Biochemist: The target is a PqqD family protein from an unclassified Domibacillus, possibly just one domain of it.

Target sequence: MTTYVRKSEADAVELDGEWIILNMEQYTVTTINEVGGFCWELLRDKQTPESIAQAVMKEYDTQGRAVEADIEEFLAHLSRCELVDYERE

The starting binder is this nanobody: QVQLVESGGGLVQAGGSLRLSCAASGIIVSNATMAWYRQDPGKQRALVARILIKGKTNYDDSVKGRFTISRDNAKNTVHLQMNSLKPEDTAVYYCNAEEMFRSPGYWGQGTQVTVSS

Here is the predicted structure of the unmutated complex.
């Protein structure tokens, strides 16, 4: 089980449904969409892919689709961009 | 496979109206952020209108009040109603769909809109 939390040096602004995340140490800019921004807000606290998936399915009509694989890919993307810390247990 | 097929473009006189349609297959329009972009010759595509999964809409300032984006979930189609058209609205218009975590998503082939003075 892997937990994720956003890095303290990453901060974001939301503009009309798009989110722009600035990493203040790397001086990089990453954009994510509406649902990514919802997940980014959850990452203020430690989360698992499962806990994020449950929150996404509660907030959005996924029409019964399991979204955990999409969230794992999204978290992997954030990790490659040095926007989250993670810890395996 | 995801396909987005635009229609409804054409030639119209200034002050006229057109209704663009984007028929989607392989994706459900109510589960995606849908948008219309336009591209002038030699320029990058620019956002015209967006409708978020939750239904909130955003418009470029130059079209606000004249253009309306909407979804028809029963037909799995997104529309752009374009009123009070101006010659500067002449462009190729593209439909874009972004599933929850996929950016830049999927694009249609584009439809030409030409507004004559």
């Amino acid at each position: 089980m892997t937990t994720y939390v956003r890095k303290s040096e990453a901060d974001a602004v939301e503009l009309d449904g798009e989110w722009i995340i600035l990493n203040m140490e790397q001086y990089t800019v990453t954009t994510i969409n509406e649902v990514g921004g919802f997940c980014w807000e959850l990452l203020r606290d430690k989360q698992t892919p499962e806990s994020i998936a449950q929150a996404v399915m509660k907030e959005y009509d996924t029409q019964g689709r399991a979204v955990e694989a999409d969230i794992e890919e999204f978290l992997a993307h954030l990790s490659r961009c040095e926007l989250v810390d993670y810890e395996r247990e | 496979q995801v396909q987005l097929v635009e229609s409804g473009g054409g030639l119209v006189q200034a002050g006229g109206s057109l209704r663009l349609s984007c028929a989607a297959s392989g994706i459900i329009v109510s589960n995606a952020t849908m948008a219309w972009y336009r591209q002038d010759p030699g320029k990058q595509r620019a956002l015209v209108a967006r409708i978020l999964i939750k239904g909130k809409t955003n418009y470029d300032d130059s079209v606000k009040g004249r253009f309306t984006i909407s979804r028809d979930n029963a037909k799995n189609t997104v529309h752009l109603q374009m009123n009070s058209l101006k010659p500067e609205d002449t462009a190729v218009y593209y439909c874009n769909a972004e599933e929850m975590f996929r950016s830049p998503g999927y694009w249609g082939q584009g439809t030409q809109v030409t507004v004559s003075s």

How does it sit?

Structural biologist: All the structures and binding effects here are computed, not measured. Numbering runs sequentially along each chain, with no antibody scheme. In the binder's CDR3, F101 rests among the target's helical residues V35, C39, D70, I71 and F74, while R102 pairs with D70. CDR2 stretches from target D16 and E18, across E34, to E59 and Y60. CDR1 touches E34 and Q63.

Biochemist: Mutations always refer to the binder. What does K54Y/E98Q do?

Structural biologist: K54 lies against the target's E59 and Y60, holding E59 by a salt bridge and a backbone hydrogen bond. E98 only grazes target N33. The variant scores below the starting design, with no reliable pose. Losing the lysine's charge is a plausible cause, though two residues change.

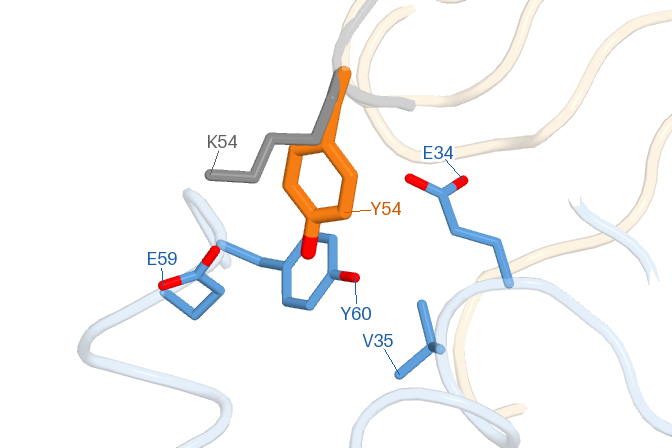
K54Y overlaid on the earlier pose near E34, E59 and Y60, with the old side chain gray, the new one orange and target residues blue. Dashes in these pictures mark polar contacts in a single prediction; a bond that most other predictions lack is treated as absent in the text.

Biochemist: And L52K/K54H?

Structural biologist: L52 sits against target G17 and E34, and K54 is the partner of E59. This also scores below the start, and its placement is uncertain. Histidine is mostly neutral, and a lysine at 52 evidently doesn't compensate, but either mutation could be responsible.

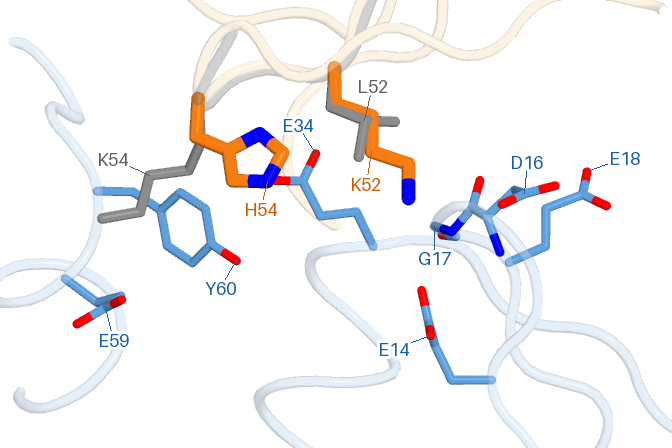
L52K/K54H overlaid on the earlier pose near G17, E34, E59 and Y60.

Biochemist: What about T33I/S103M?

Structural biologist: Binder T33 hydrogen-bonds to target E34, while S103 has no lasting contact. The pair scores above the start and becomes the incumbent, the design that later mutations build on. I33 lies against the target's N33 and E34, and M103 covers T31, I32 and N33. Binder E98 gains a hydrogen bond to N33, though M100 leaves V35. Added nonpolar contact probably outweighs the threonine's lost bond, but I can't divide the credit.

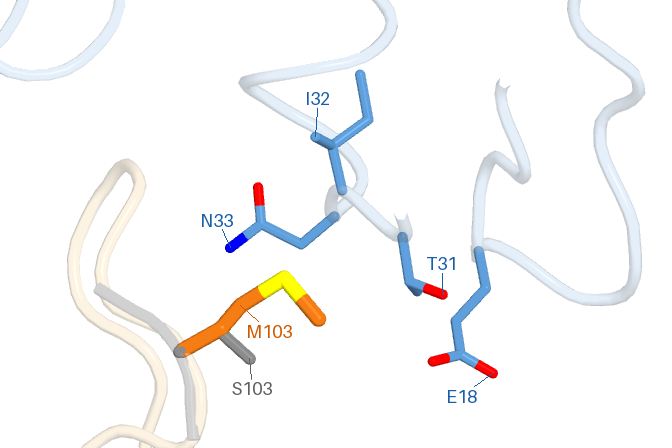
S103M beside target T31, I32 and N33.

Biochemist: How does E99R/M103S fare?

Structural biologist: In the incumbent, E99 forms a salt bridge with target R65, and M103 covers T31 through N33. The variant scores far below it and finds no dependable pose. Arginine would face another positive charge just as the methionine's contact disappears, and both may hurt.

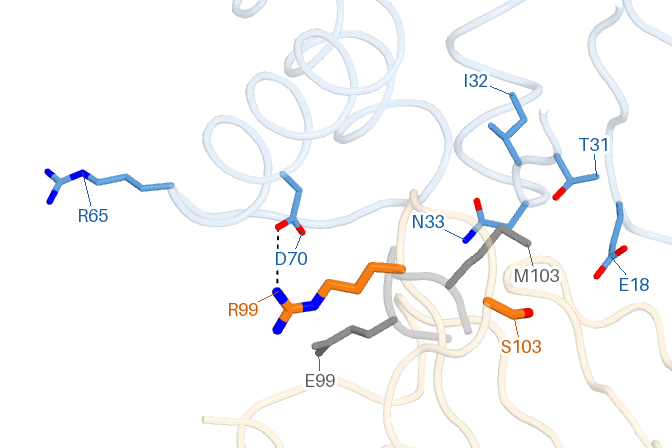
E99R/M103S with target T31, I32, N33 and R65.

Biochemist: What happens with K54T alone?

Structural biologist: That replaces the lysine touching Y60 and pairing with E59. It scores far below the incumbent, without a clear pose. Since nothing else changes, the lysine itself matters, presumably because threonine has neither its reach nor its charge.

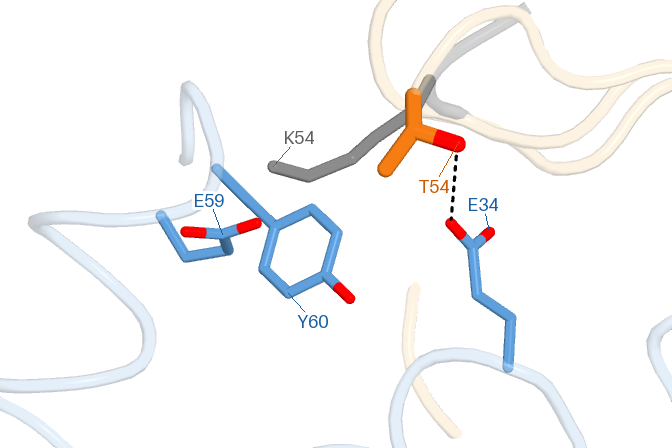
K54T near target E34, E59 and Y60.

Biochemist: And N58Q?

Structural biologist: N58 rests against D16 in a target loop. Glutamine scores below the incumbent, and the binder's position becomes uncertain. It is the same amide one carbon farther out, so the contacts offer little explanation.

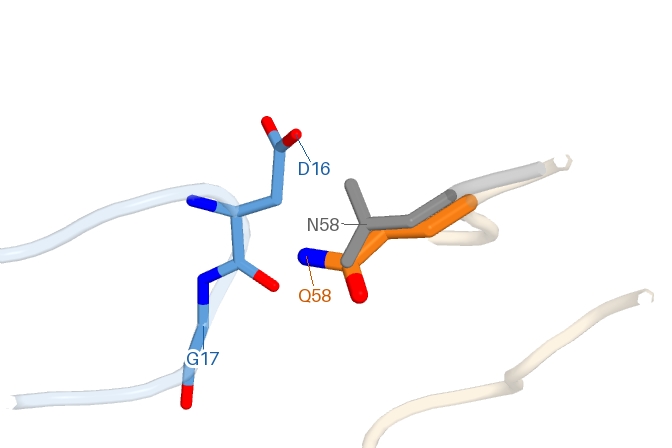
N58Q beside target D16 and G17.

Biochemist: What about L52F?

Structural biologist: The leucine contacts target G17 and E34. With phenylalanine, the design scores below the incumbent. The ring keeps both neighbors and adds D16, binder N58 gains a hydrogen bond to the D16 backbone, and M100 returns to V35. Those gains don't explain the drop, and they show that more contact need not mean better predicted binding.

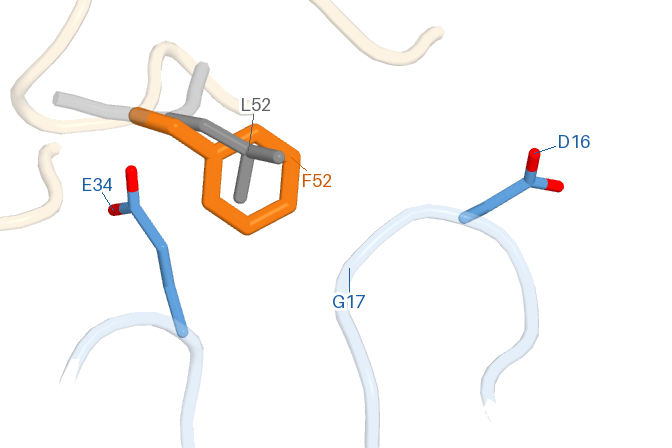
L52F among target D16, G17 and E34.

Biochemist: Where does I33T/M103D land?

Structural biologist: I33 lies on target N33 and E34, and M103 on T31 through N33. The variant scores below the incumbent. Threonine only brushes E34, and aspartate finds no stable partner. E98 loses its bond to N33 and F101 leaves G36, although M100 picks up V35 and Y60. This suggests that nonpolar bulk helps at one or both positions.

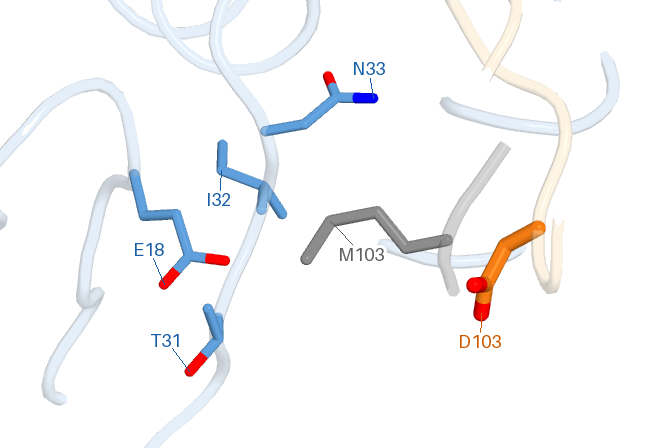
M103D near target E18, T31, I32 and N33.

Biochemist: And M100E/F101H?

Structural biologist: M100 makes a backbone hydrogen bond to target N33, and F101 fills the site formed by V35, G36, C39, D70, I71 and F74. This one scores far below the incumbent, with no trustworthy pose. Putting a charge and a polar ring by a largely hydrophobic patch is probably costly, though their separate effects are unknown.

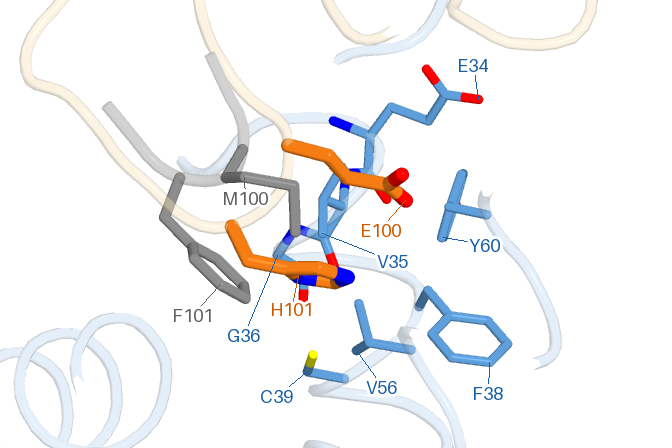
M100E/F101H overlaid on the earlier pose near V35, G36, C39 and Y60.

Biochemist: What does E98Q/M103L give?

Structural biologist: E98 hydrogen-bonds to target N33, which M103 touches along with T31 and I32. Together the mutations score below the incumbent. Glutamine hardly reaches N33, and leucine makes no lasting contact. M100 regains V35, but binder N31 loses a hydrogen bond to the D61 backbone, I33 slips off E34, and K54 no longer lies against E59. Methionine's flexible reach may matter, though the glutamine confounds that reading.

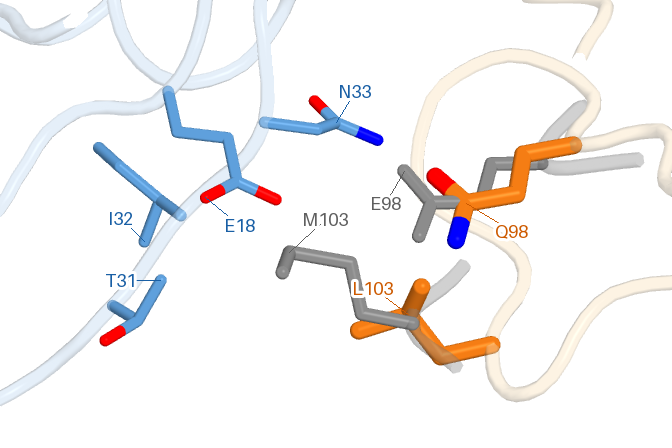
E98Q/M103L beside target T31, I32 and N33.

Biochemist: How about N58D?

Structural biologist: Again the asparagine is the one touching target D16. The variant scores far below the incumbent and has no settled pose. Aspartate is nearly the same shape, so repulsion from D16 is the likely reason.

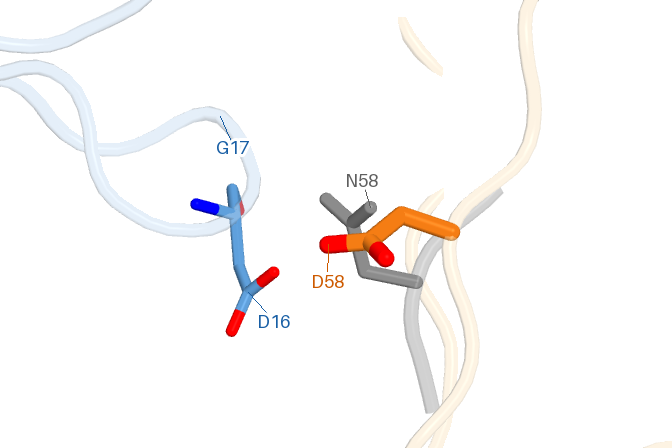
N58D beside target D16 and G17.

Biochemist: And F101L?

Structural biologist: The ring touches target V35, G36, C39, D70, I71 and F74. Leucine scores above the incumbent and takes over, joining I33 and M103. It keeps all those neighbors except G36. Binder M100 now rests on V35 and Y60, and R102 lies against D70, while N31 loses its bond to D61. A smaller hydrophobic side chain may let the surrounding loop settle more closely.

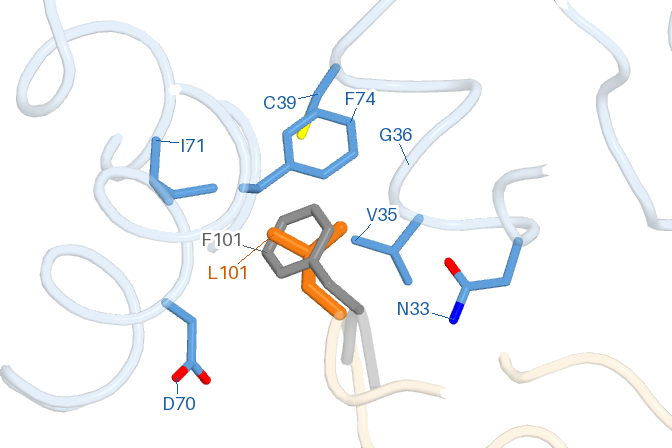
F101L among target V35, C39, D70, I71 and F74.

Biochemist: What does K54Y do by itself on that background?

Structural biologist: Here K54 has a backbone hydrogen bond to target E34, besides its contact with Y60 and its hydrogen bond and salt bridge to E59. Tyrosine scores far below the incumbent, leaving no convincing pose. Like threonine and histidine, it probably cannot replace a long, positively charged side chain at E59.

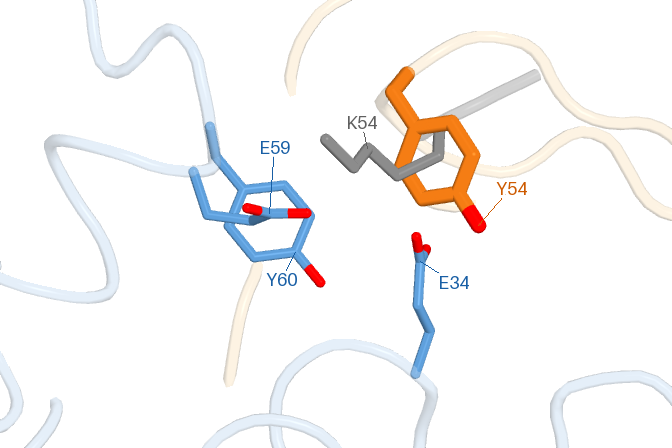
K54Y near target E34, E59 and Y60.

Biochemist: And I33P?

Structural biologist: The isoleucine lies across target N33 and E34. Proline scores far below the incumbent and only skims them. M100 loses V35 and Y60, and R102 no longer rests on D70 and comes near the like-charged target R80. New hydrogen bonds, from R50 to the G17 backbone and from the E99 backbone to N33, don't compensate. Proline's short, rigid ring may both remove contact and disturb the loops.

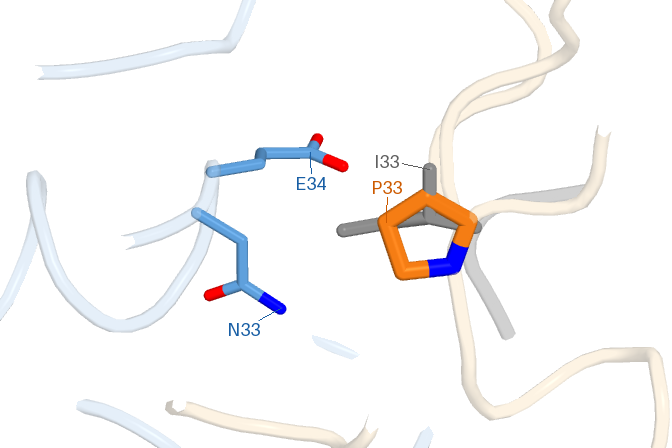
I33P beside target N33 and E34.

Biochemist: What about N58F?

Structural biologist: The asparagine's contact is still target D16. Phenylalanine scores above the incumbent and is carried forward. Its ring covers both D16 and G17, and R50 now lies against E18. Meanwhile, L101 leaves D70, and binder E98 nears the like-charged E18. Glycine leaves the backbone exposed, which plausibly suits a flat, neutral ring better than the polar side chains tried here.

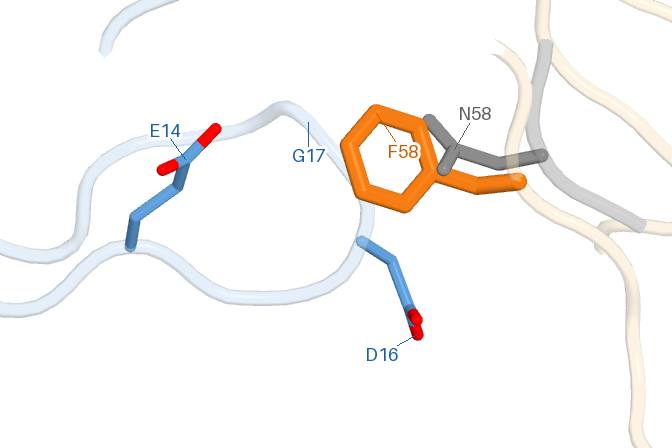
N58F beside target E14, D16 and G17.

Biochemist: How does L52E/I53Q compare?

Structural biologist: L52 touches target G17 and E34. I53 rests on E34 and Y60, with a backbone hydrogen bond to E34. The variant scores far below the incumbent, and no pose is reliable. Glutamate would sit among acidic residues, and glutamine would weaken the nonpolar contact with Y60. Either could account for it.

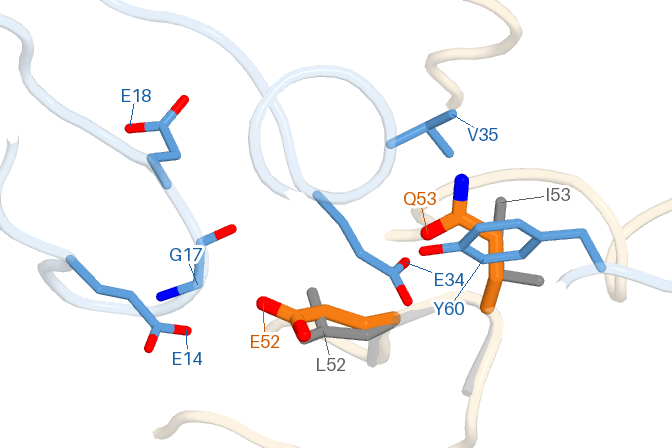
L52E/I53Q overlaid on the earlier pose near G17, E18, E34 and Y60.

Biochemist: And N31Q?

Structural biologist: Binder N31 makes only glancing contact with target Y60. The variant scores about level with the incumbent, which stays. Glutamine reaches Q63, but that contact appears to add little.

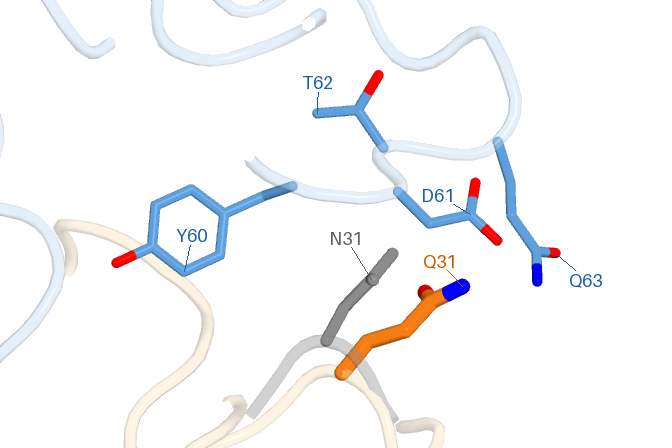
N31Q near target Y60, D61, T62 and Q63.

Biochemist: What happens with R50N/L101Y?

Structural biologist: R50 lies against target E18, forms a salt bridge with it, and hydrogen-bonds to the D16 backbone. L101 sits among V35, C39, I71 and F74. The combination scores far below the incumbent, with no well-defined pose. It removes a charge pair and brings a hydroxyl into a hydrophobic site, and I can't tell which costs more.

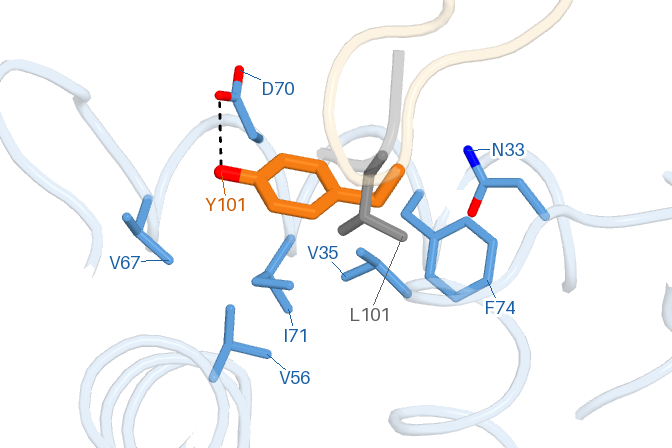
L101Y among target V35, D70, I71 and F74.

Biochemist: So which design is best overall?

Structural biologist: The one carrying T33I/N58F/F101L/S103M. It scores far above the start, and its interface is predicted with confidence.

Final sequence: QVQLVESGGGLVQAGGSLRLSCAASGIIVSNAIMAWYRQDPGKQRALVARILIKGKTFYDDSVKGRFTISRDNAKNTVHLQMNSLKPEDTAVYYCNAEEMLRMPGYWGQGTQVTVSS

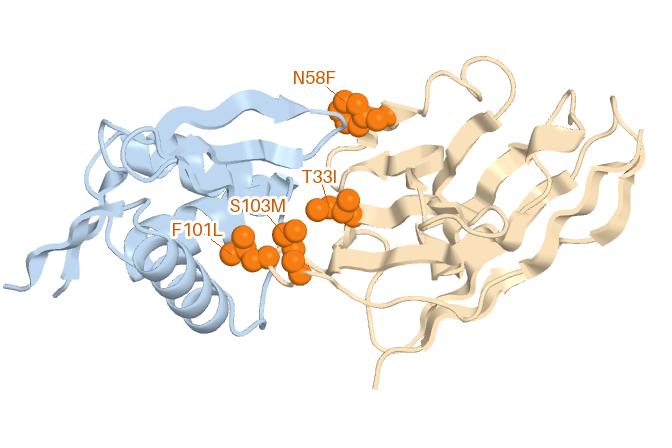
The final complex, with the target pale blue, the binder pale orange and side chains that differ from the start as orange spheres.

Biochemist: What does this target want from a binder?

Structural biologist: The predictions favor hydrophobic contacts surrounded by matched charges. The target's V35, C39, I71 and F74 take leucine at binder position 101 in preference to phenylalanine, with M100 alongside on V35 and Y60. I33 and M103, introduced together, cover the stretch from target I32 to E34. L52 and I53 also rest on E34, and an aromatic ring at 58 suits D16 and G17.

Among the charges, K54 facing E59 has the clearest support. The modelled interface also pairs binder R50 with E18, E99 with R65 and R102 with D70, though none is tested alone. Position 31 tolerates either amide.

The predictions argue against replacing K54, and against aspartate or glutamine at 58, proline at 33 and phenylalanine at 52. On weaker evidence from paired mutations, they also disfavor reversing the charge at 99 and putting polar or charged side chains at 52, 53, 100, 101 and 103.